Engineer: A glutamate on one helix of our target, a DUF721 domain-containing protein from Bacteroidota, sits amid hydrogen bonds from the starting nanobody.
Target: MIRRNAQKLGDVLEELLRLQQLDGRLYEKRLIKCFPEVVGQALAAHVTQLFITKGVLHITVNAAVIRQEMQLMRSRLIEQLNKAIGREVIQDIRLH
Starting nanobody: QVQLQESGGGLVQPGGSLTLSCAASGYTFSDYFMGWFRQAPGKENEGVAAITARGGVTTYADSVKGRFTISRDNAKDTVYLRMNSLKPEDTAIYYCASNLGLNLLSRDADYWGQGTQVTVSS

The predicted pose of the binder on its target:
Amino acid sequence: MIRRNAQKLGDVLEELLRLQQLDGRLYEKRLIKCFPEVVGQALAAHVTQLFITKGVLHITVNAAVIRQEMQLMRSRLIEQLNKAIGREVIQDIRLH
Amino acid sequence: QVQLQESGGGLVQPGGSLTLSCAASGYTFSDYFMGWFRQAPGKENEGVAAITARGGVTTYADSVKGRFTISRDNAKDTVYLRMNSLKPEDTAIYYCASNLGLNLLSRDADYWGQGTQVTVSS
Repeated sequence: MIRRNAQKLGDVLEELLRLQQLDGRLYEKRLIKCFPEVVGQALAAHVTQLFITKGVLHITVNAAVIRQEMQLMRSRLIEQLNKAIGREVIQDIRLH
Repeated sequence: QVQLQESGGGLVQPGGSLTLSCAASGYTFSDYFMGWFRQAPGKENEGVAAITARGGVTTYADSVKGRFTISRDNAKDTVYLRMNSLKPEDTAIYYCASNLGLNLLSRDADYWGQGTQVTVSS
């Protein structure tokens, strides 16, 4: 009886953790999908690659001056992207 | 204290030209995106032109492309709007804005000037 209750609780905890991981991946996809709306067409047109790994958004841009302009705005971009999703999806941005 | 002071507005005939200036103080001007916005009577505030901190990107509303030019002089902490081929529909109060977000023509800006009137009339 006690072992069955502990196994049942452990099974529920494992399923909750799995659902949280799936939710996290869905929010990451939503963030990437909304990125052009947040950044605007003028800057988004210079982005050639965009992906998230371990809470870090990796942005590849096609010109050094655009990279410099976006570096100045890293903190604001993190804030605006997370706000657009309604969750803290990313904690940092790396520009390439 | 962040201060933005617009100047250069006035009355001009259709087809004429004006250059607006916005002098900035109280912050590190060269680190921030700047823009010009306008509000005509009875209309919402709209983005006109914007420029990134180092001038690497400029963008314009479709209604002013080819007629207006935004520029900045980071040594003088000043942003400019050169307006050519002015039309009556350009009549508005023009506002300088600082610390724009990355969506350059959105109204996402932290600091706003008092505005300068531009009137285009026969």
What does that interface look like?

Analyst: Every structure and binding effect here is inferred by computation, not observed. Numbering runs sequentially along each chain, without an antibody scheme. The glutamate is target Glu69, held by binder Thr52 and the backbone of residues 53 to 56 in CDR2. In CDR3, binder Leu102 lies against target Val39, Leu43, Met73 and Leu77, while Asp108 and Asp110 form salt bridges to target Arg76. Each trial mutates the parent, meaning the best binder so far.

Engineer: Do p.Leu102Phe, p.Leu104Met and p.Asp110Pro, all in CDR3, cost us any binding?

Analyst: Yes, predicted binding drops sharply, with no reliable pose. Phenylalanine may crowd Leu102's hydrophobic site, and proline cannot keep the salt bridge to target Arg76. Leu104 only grazed target Ala42. No single mutation can be blamed.

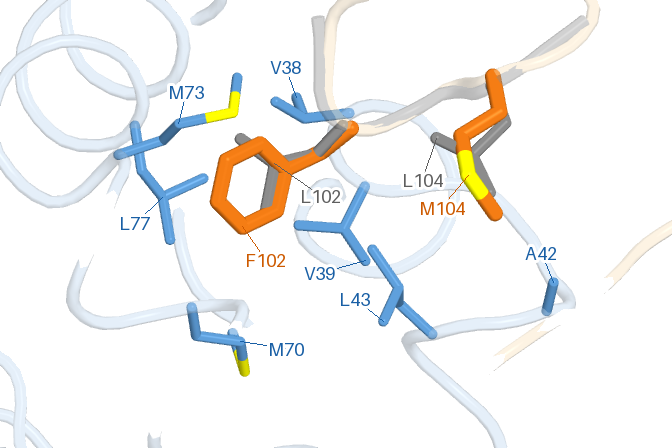
Mutations p.Leu102Phe and p.Leu104Met near target Val39, Ala42 and Leu43, with old side chains gray, new ones orange and target residues blue. Here and below, any dashes link polar atoms that lie close in one sampled model; the text follows the consensus of the predictions, so the two can differ.

Engineer: Do p.Leu100Gly, p.Gly101Trp and p.Asp110Asn in CDR3 compromise binding relative to the parent?

Analyst: No, they are a predicted improvement, and this becomes the parent. Gly101 hardly reached the target, whereas tryptophan covers its Val39, Leu43, Met70, Met73 and Leu77. Position 100 stays peripheral. Asn110 hydrogen-bonds to target Arg76, and both salt bridges there disappear. Burying hydrophobic surface plausibly helps, though the mutations share the credit.

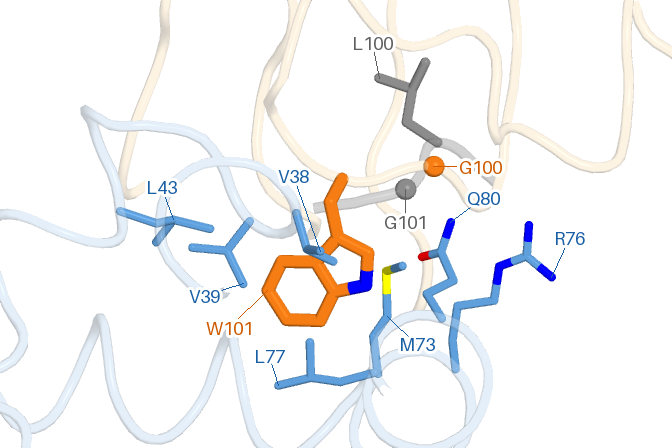
Mutations p.Gly101Trp and p.Leu100Gly near target Val39, Leu43, Met73 and Leu77.

Engineer: Where does a variant with p.Gly55Ser, p.Gly56Phe and p.Asn103Ile stand?

Analyst: Far behind the parent in predicted binding, and its placement is uncertain. Both CDR2 glycines gave backbone hydrogen bonds to target Glu69, and side chains might distort that turn. In CDR3, isoleucine cannot replace Asn103's hydrogen bond to the backbone of target Glu37.

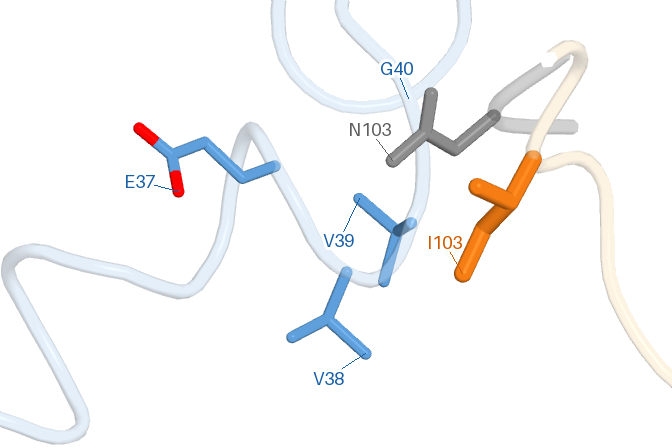
Mutation p.Asn103Ile beside target Glu37, Val39 and Gly40.

Engineer: Can p.Leu102Ile be regarded as beneficial for engaging the target?

Analyst: No, it is predicted to be highly detrimental. Isoleucine still touches target Leu43 but loses the backbone hydrogen bond to target Val39. Binder Thr52 and Trp101 also lose packing contacts. Branching next to the backbone may shift the loop, even though size and hydrophobicity are unchanged.

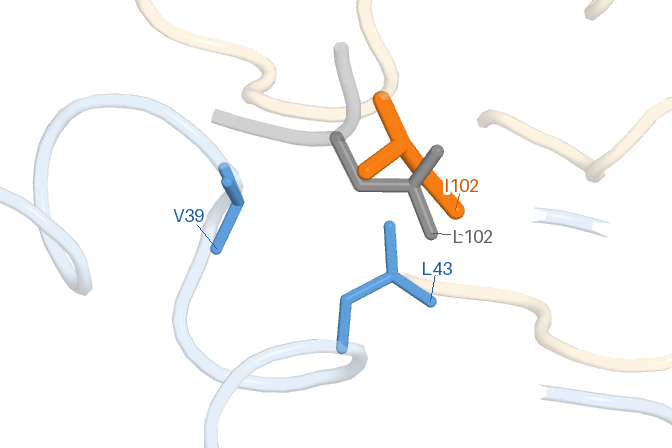
Mutation p.Leu102Ile beside target Val39 and Leu43.

Engineer: Are p.Phe33Met, p.Asn99Gln and p.Leu102Phe together expected to enhance or reduce affinity?

Analyst: They are expected to reduce it greatly, and no dependable pose emerges. Phe33 in CDR1 rested on target Leu43, Glu69 and Met73, while the backbones of Asn99 and Leu102 bonded to target Arg76 and Val39. Phe102 appears in a second losing combination, which is suggestive but does not isolate it.

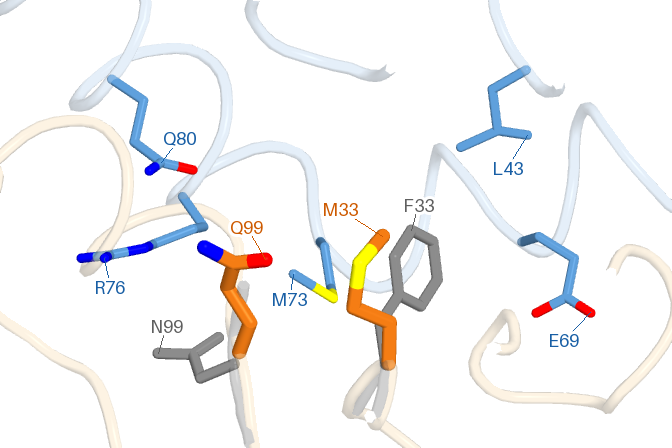
Mutations p.Phe33Met and p.Asn99Gln, overlaid on the parent's pose, near target Leu43, Glu69, Met73 and Arg76.

Engineer: With p.Ser30Tyr, p.Phe33Ser and p.Arg54Glu, does the nanobody bind more tightly than the parent?

Analyst: No, much less tightly by prediction, with no settled pose. Ser30 in CDR1 only brushed target Leu72, and serine at 33 removes the ring. Arg54 lay against target Glu69, so a glutamate there could be repelled, although the trial cannot separate these effects.

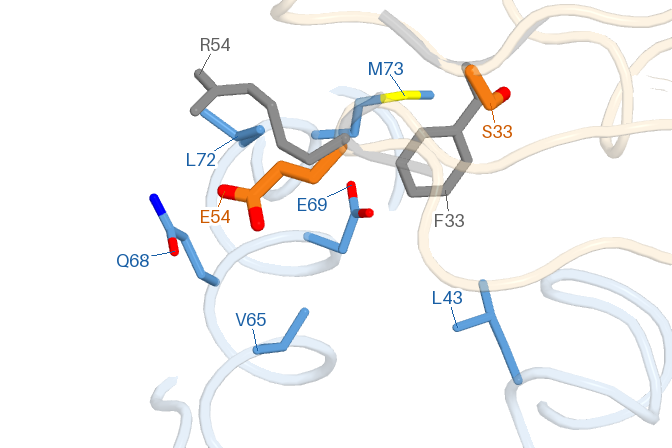
Mutations p.Phe33Ser and p.Arg54Glu, superposed on the parent's pose, near target Leu43, Glu69 and Leu72.

Engineer: Does p.Gly55Lys cost us anything?

Analyst: Yes, a great deal of predicted binding is lost, and the complex cannot be placed reliably. A positive charge near target Glu69 sounds attractive, but Gly55 binds it through the backbone. The turn probably needs a conformation that glycine adopts most easily.

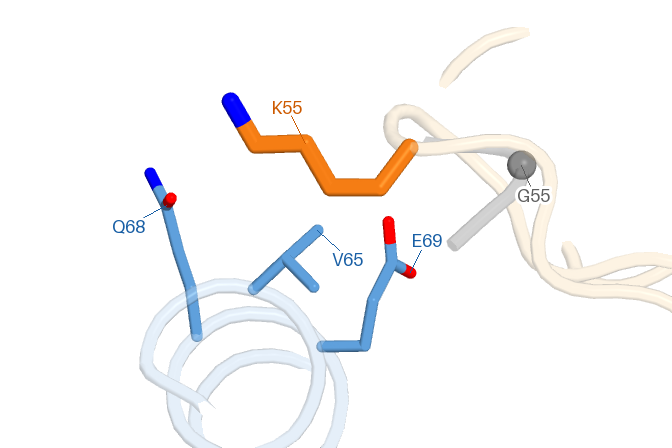
Mutation p.Gly55Lys near target Val65, Gln68 and Glu69.

Engineer: Does p.Tyr32Trp in CDR1 compromise binding?

Analyst: Yes, predicted binding is plainly weaker than the parent's. Either ring only skims target Met73, so the contacts do not explain the loss.

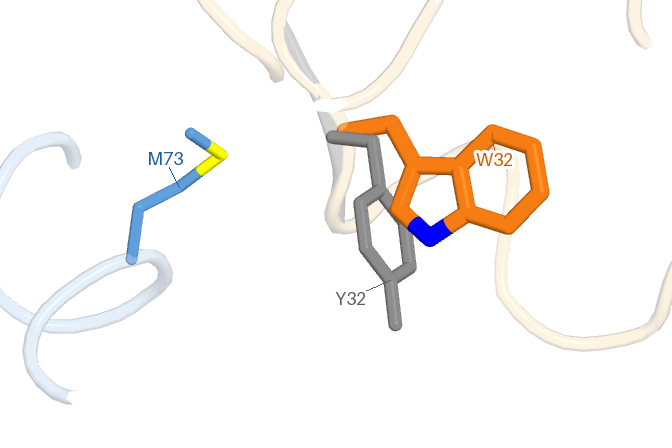
Mutation p.Tyr32Trp near target Met73.

Engineer: Where does p.Thr52Trp stand against the parent?

Analyst: Far behind in the predictions, without a credible pose. Thr52 nestles against target Leu43 and Glu69 and hydrogen-bonds to the latter. Tryptophan removes the hydroxyl and is probably too large for that space.

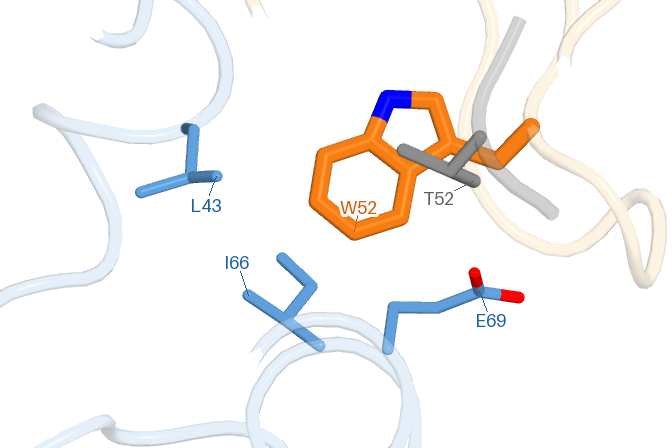
Mutation p.Thr52Trp among target Leu43, Ile66 and Glu69.

Engineer: Is p.Thr52His beneficial for engagement?

Analyst: No, it is computed to be very detrimental, again with an unresolved pose. Histidine can donate a hydrogen bond, so polarity alone seems insufficient. Threonine's small size and hydroxyl placement likely suit target Glu69 better than either ring.

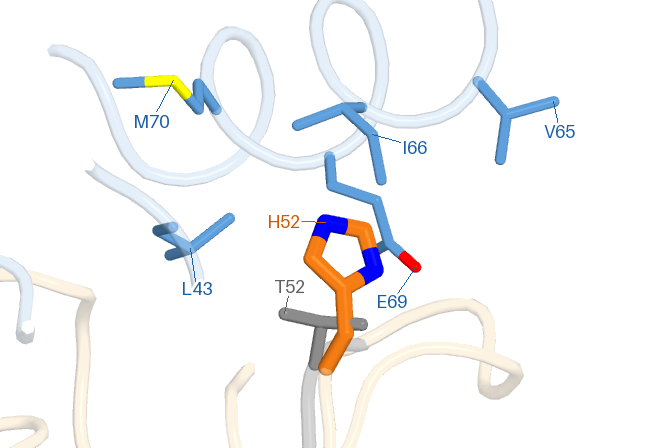
Mutation p.Thr52His, placed on the parent's pose, near target Leu43, Ile66 and Glu69.

Engineer: Is p.Trp101Leu expected to enhance or reduce affinity?

Analyst: It is expected to enhance it, and this is the new parent. Leucine keeps target Val39, Met73 and Leu77, gives up Leu43 and Met70, and adds Val38, Arg76 and Gln80. Binder Thr52 and Leu102 also lose their packing against target Leu43. The smaller, aliphatic side chain appears to fit between the helices better than the broad indole.

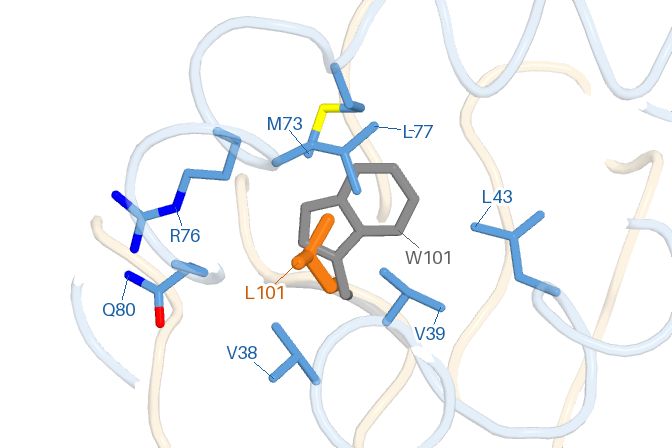
Mutation p.Trp101Leu among target Val38, Val39, Met73, Arg76, Leu77 and Gln80.

Engineer: Do p.Thr58Ile, p.Leu101Phe and p.Asn110Ile make it bind more tightly?

Analyst: No, modelled binding is far weaker. Phe101 keeps most of leucine's contacts but loses target Val38, and Ile110 rests on target Arg76 without the hydrogen bond. Either could matter. Position 58 in CDR2 stays in faint contact with target Ala42.

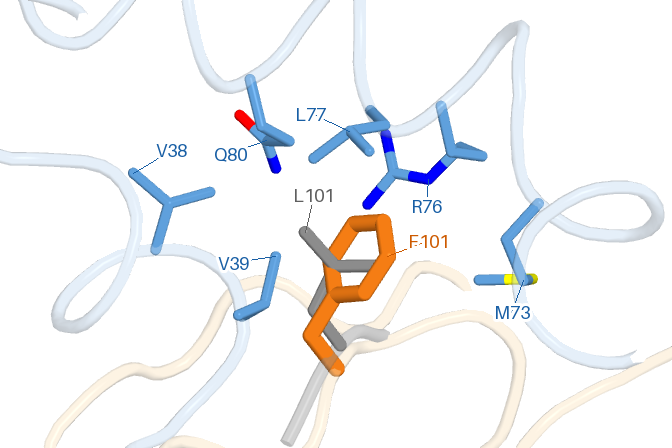
Mutation p.Leu101Phe among target Val38, Val39, Met73 and Leu77.

Engineer: Does p.Phe33Ala cost us any binding?

Analyst: No, predicted binding roughly holds, and the parent stays. The ring's packing on target Leu43, Glu69 and Met73 dwindles to a light touch on Met73, while binder Leu102 regains target Leu43, perhaps compensating. A residue with many contacts can still be dispensable.

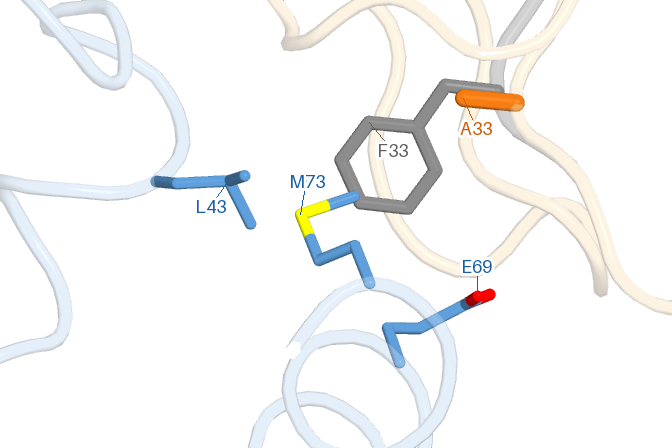
Mutation p.Phe33Ala near target Leu43, Glu69 and Met73.

Engineer: Do p.Phe33Trp, p.Gly100Ser and p.Ala109Gln compromise binding?

Analyst: Yes, severely in the prediction, which offers no trustworthy pose. Gly100 and Ala109 in CDR3 were only marginally in contact with target Met73 and Arg76, respectively. Position 33 tolerates shrinking, but tryptophan may overfill it, though that is untested alone.

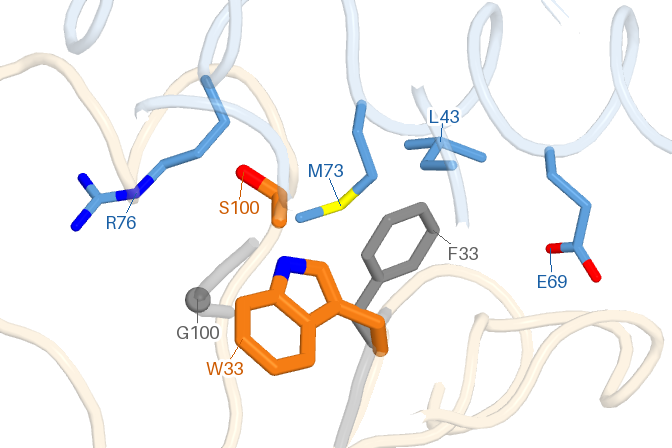
Mutations p.Phe33Trp and p.Gly100Ser, overlaid on the parent's pose, near target Leu43, Met73 and Arg76.

Engineer: Where do p.Thr52His, p.Val57Lys and p.Leu101Tyr leave us?

Analyst: Far behind the parent in computed binding, with no clear pose. His52 was already damaging alone in an earlier parent and may suffice here. Lysine also brings charge to where Val57 in CDR2 met target Ala42 and Leu43, and tyrosine brings a hydroxyl to Leu101's largely hydrophobic site.

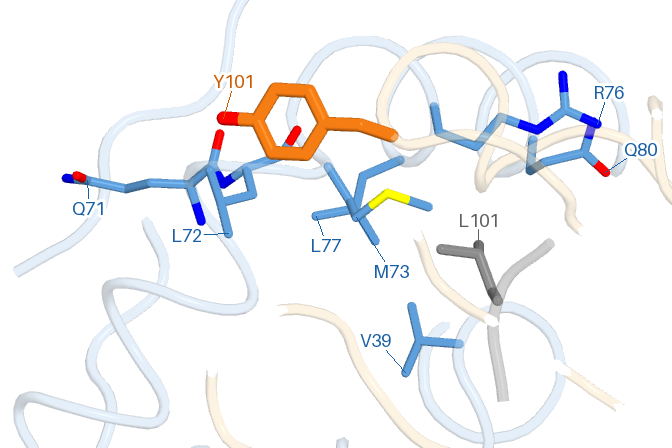
Mutation p.Leu101Tyr, superposed on the parent's pose, near target Val39, Met73, Arg76 and Leu77.

Engineer: Can p.Phe33Trp, p.Arg54Ala and p.Gly100Arg be regarded as beneficial?

Analyst: No, they are predicted to be strongly detrimental, and the binding mode is uncertain. Alanine removes the Arg54 side chain that lay along target Glu69 and Leu72. Trp33 again might crowd the interface, and Arg100 could repel target Arg76. Their separate effects are unknown.

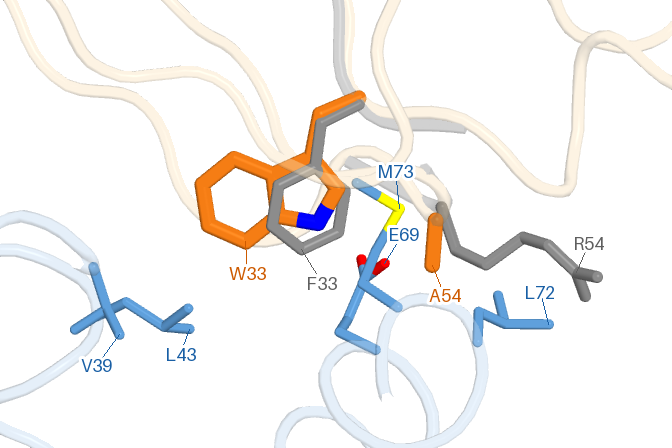
Mutations p.Phe33Trp and p.Arg54Ala, placed on the parent's pose, near target Leu43, Glu69, Leu72 and Met73.

Engineer: Is p.Gly100Met expected to enhance or reduce affinity?

Analyst: It is expected to do neither, so the parent stays. Methionine, like glycine, scarcely reaches target Met73. Binder Asp108 gains a salt bridge to target Lys83, without an evident net benefit.

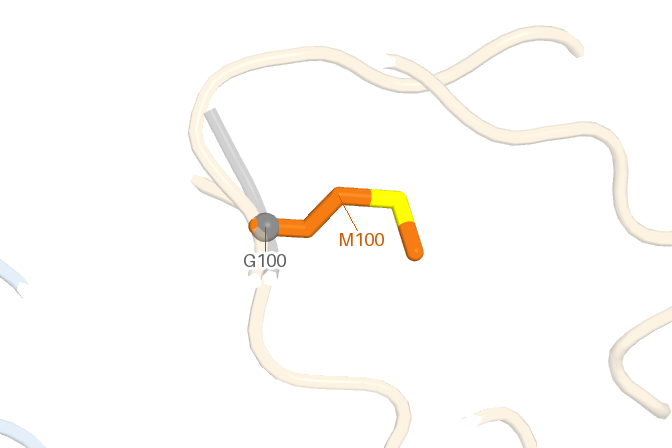
Mutation p.Gly100Met, with no target residue close enough to be drawn.

Engineer: Which design comes out best overall?

Analyst: The one carrying p.Leu100Gly, p.Gly101Leu and p.Asp110Asn relative to the start. Its predicted binding is far better, and its interface is modelled with confidence.
Final nanobody: QVQLQESGGGLVQPGGSLTLSCAASGYTFSDYFMGWFRQAPGKENEGVAAITARGGVTTYADSVKGRFTISRDNAKDTVYLRMNSLKPEDTAIYYCASNGLLNLLSRDANYWGQGTQVTVSS

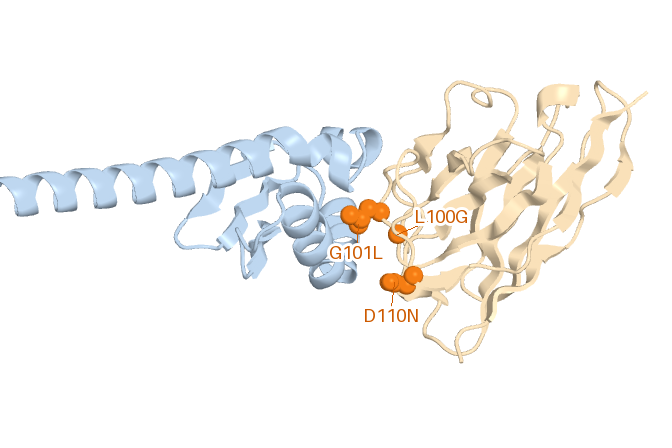
The whole final complex, with the target pale blue, the binder pale orange and side chains that differ from the start as orange spheres.

Engineer: What does this target want from a binder?

Analyst: The predictions favor a compact CDR2 turn around target Glu69, with Thr52 supplying a hydroxyl, residues 53 to 56 their backbone, and glycine kept at 55. In CDR3 they favor leucine at 101, filling the patch around target Val38, Val39, Met73 and Leu77, and leucine at 102, its backbone bonded to target Val39.

Polar contacts border that patch: binder Asn103 meets the backbone of target Glu37, while Asn110 and the backbones of Asn99 and Asp108 hold target Arg76. A salt bridge to that arginine appears unnecessary. Binder position 33 tolerates alanine, and 100 tolerates methionine.

The predictions argue against rings at binder position 52, lysine at 55, isoleucine at 102, and tryptophan at 32 or, compared with leucine, at 101. Tryptophan at 33, phenylalanine at 102 and replacements for Arg54 are suspect too, but only from combined mutations.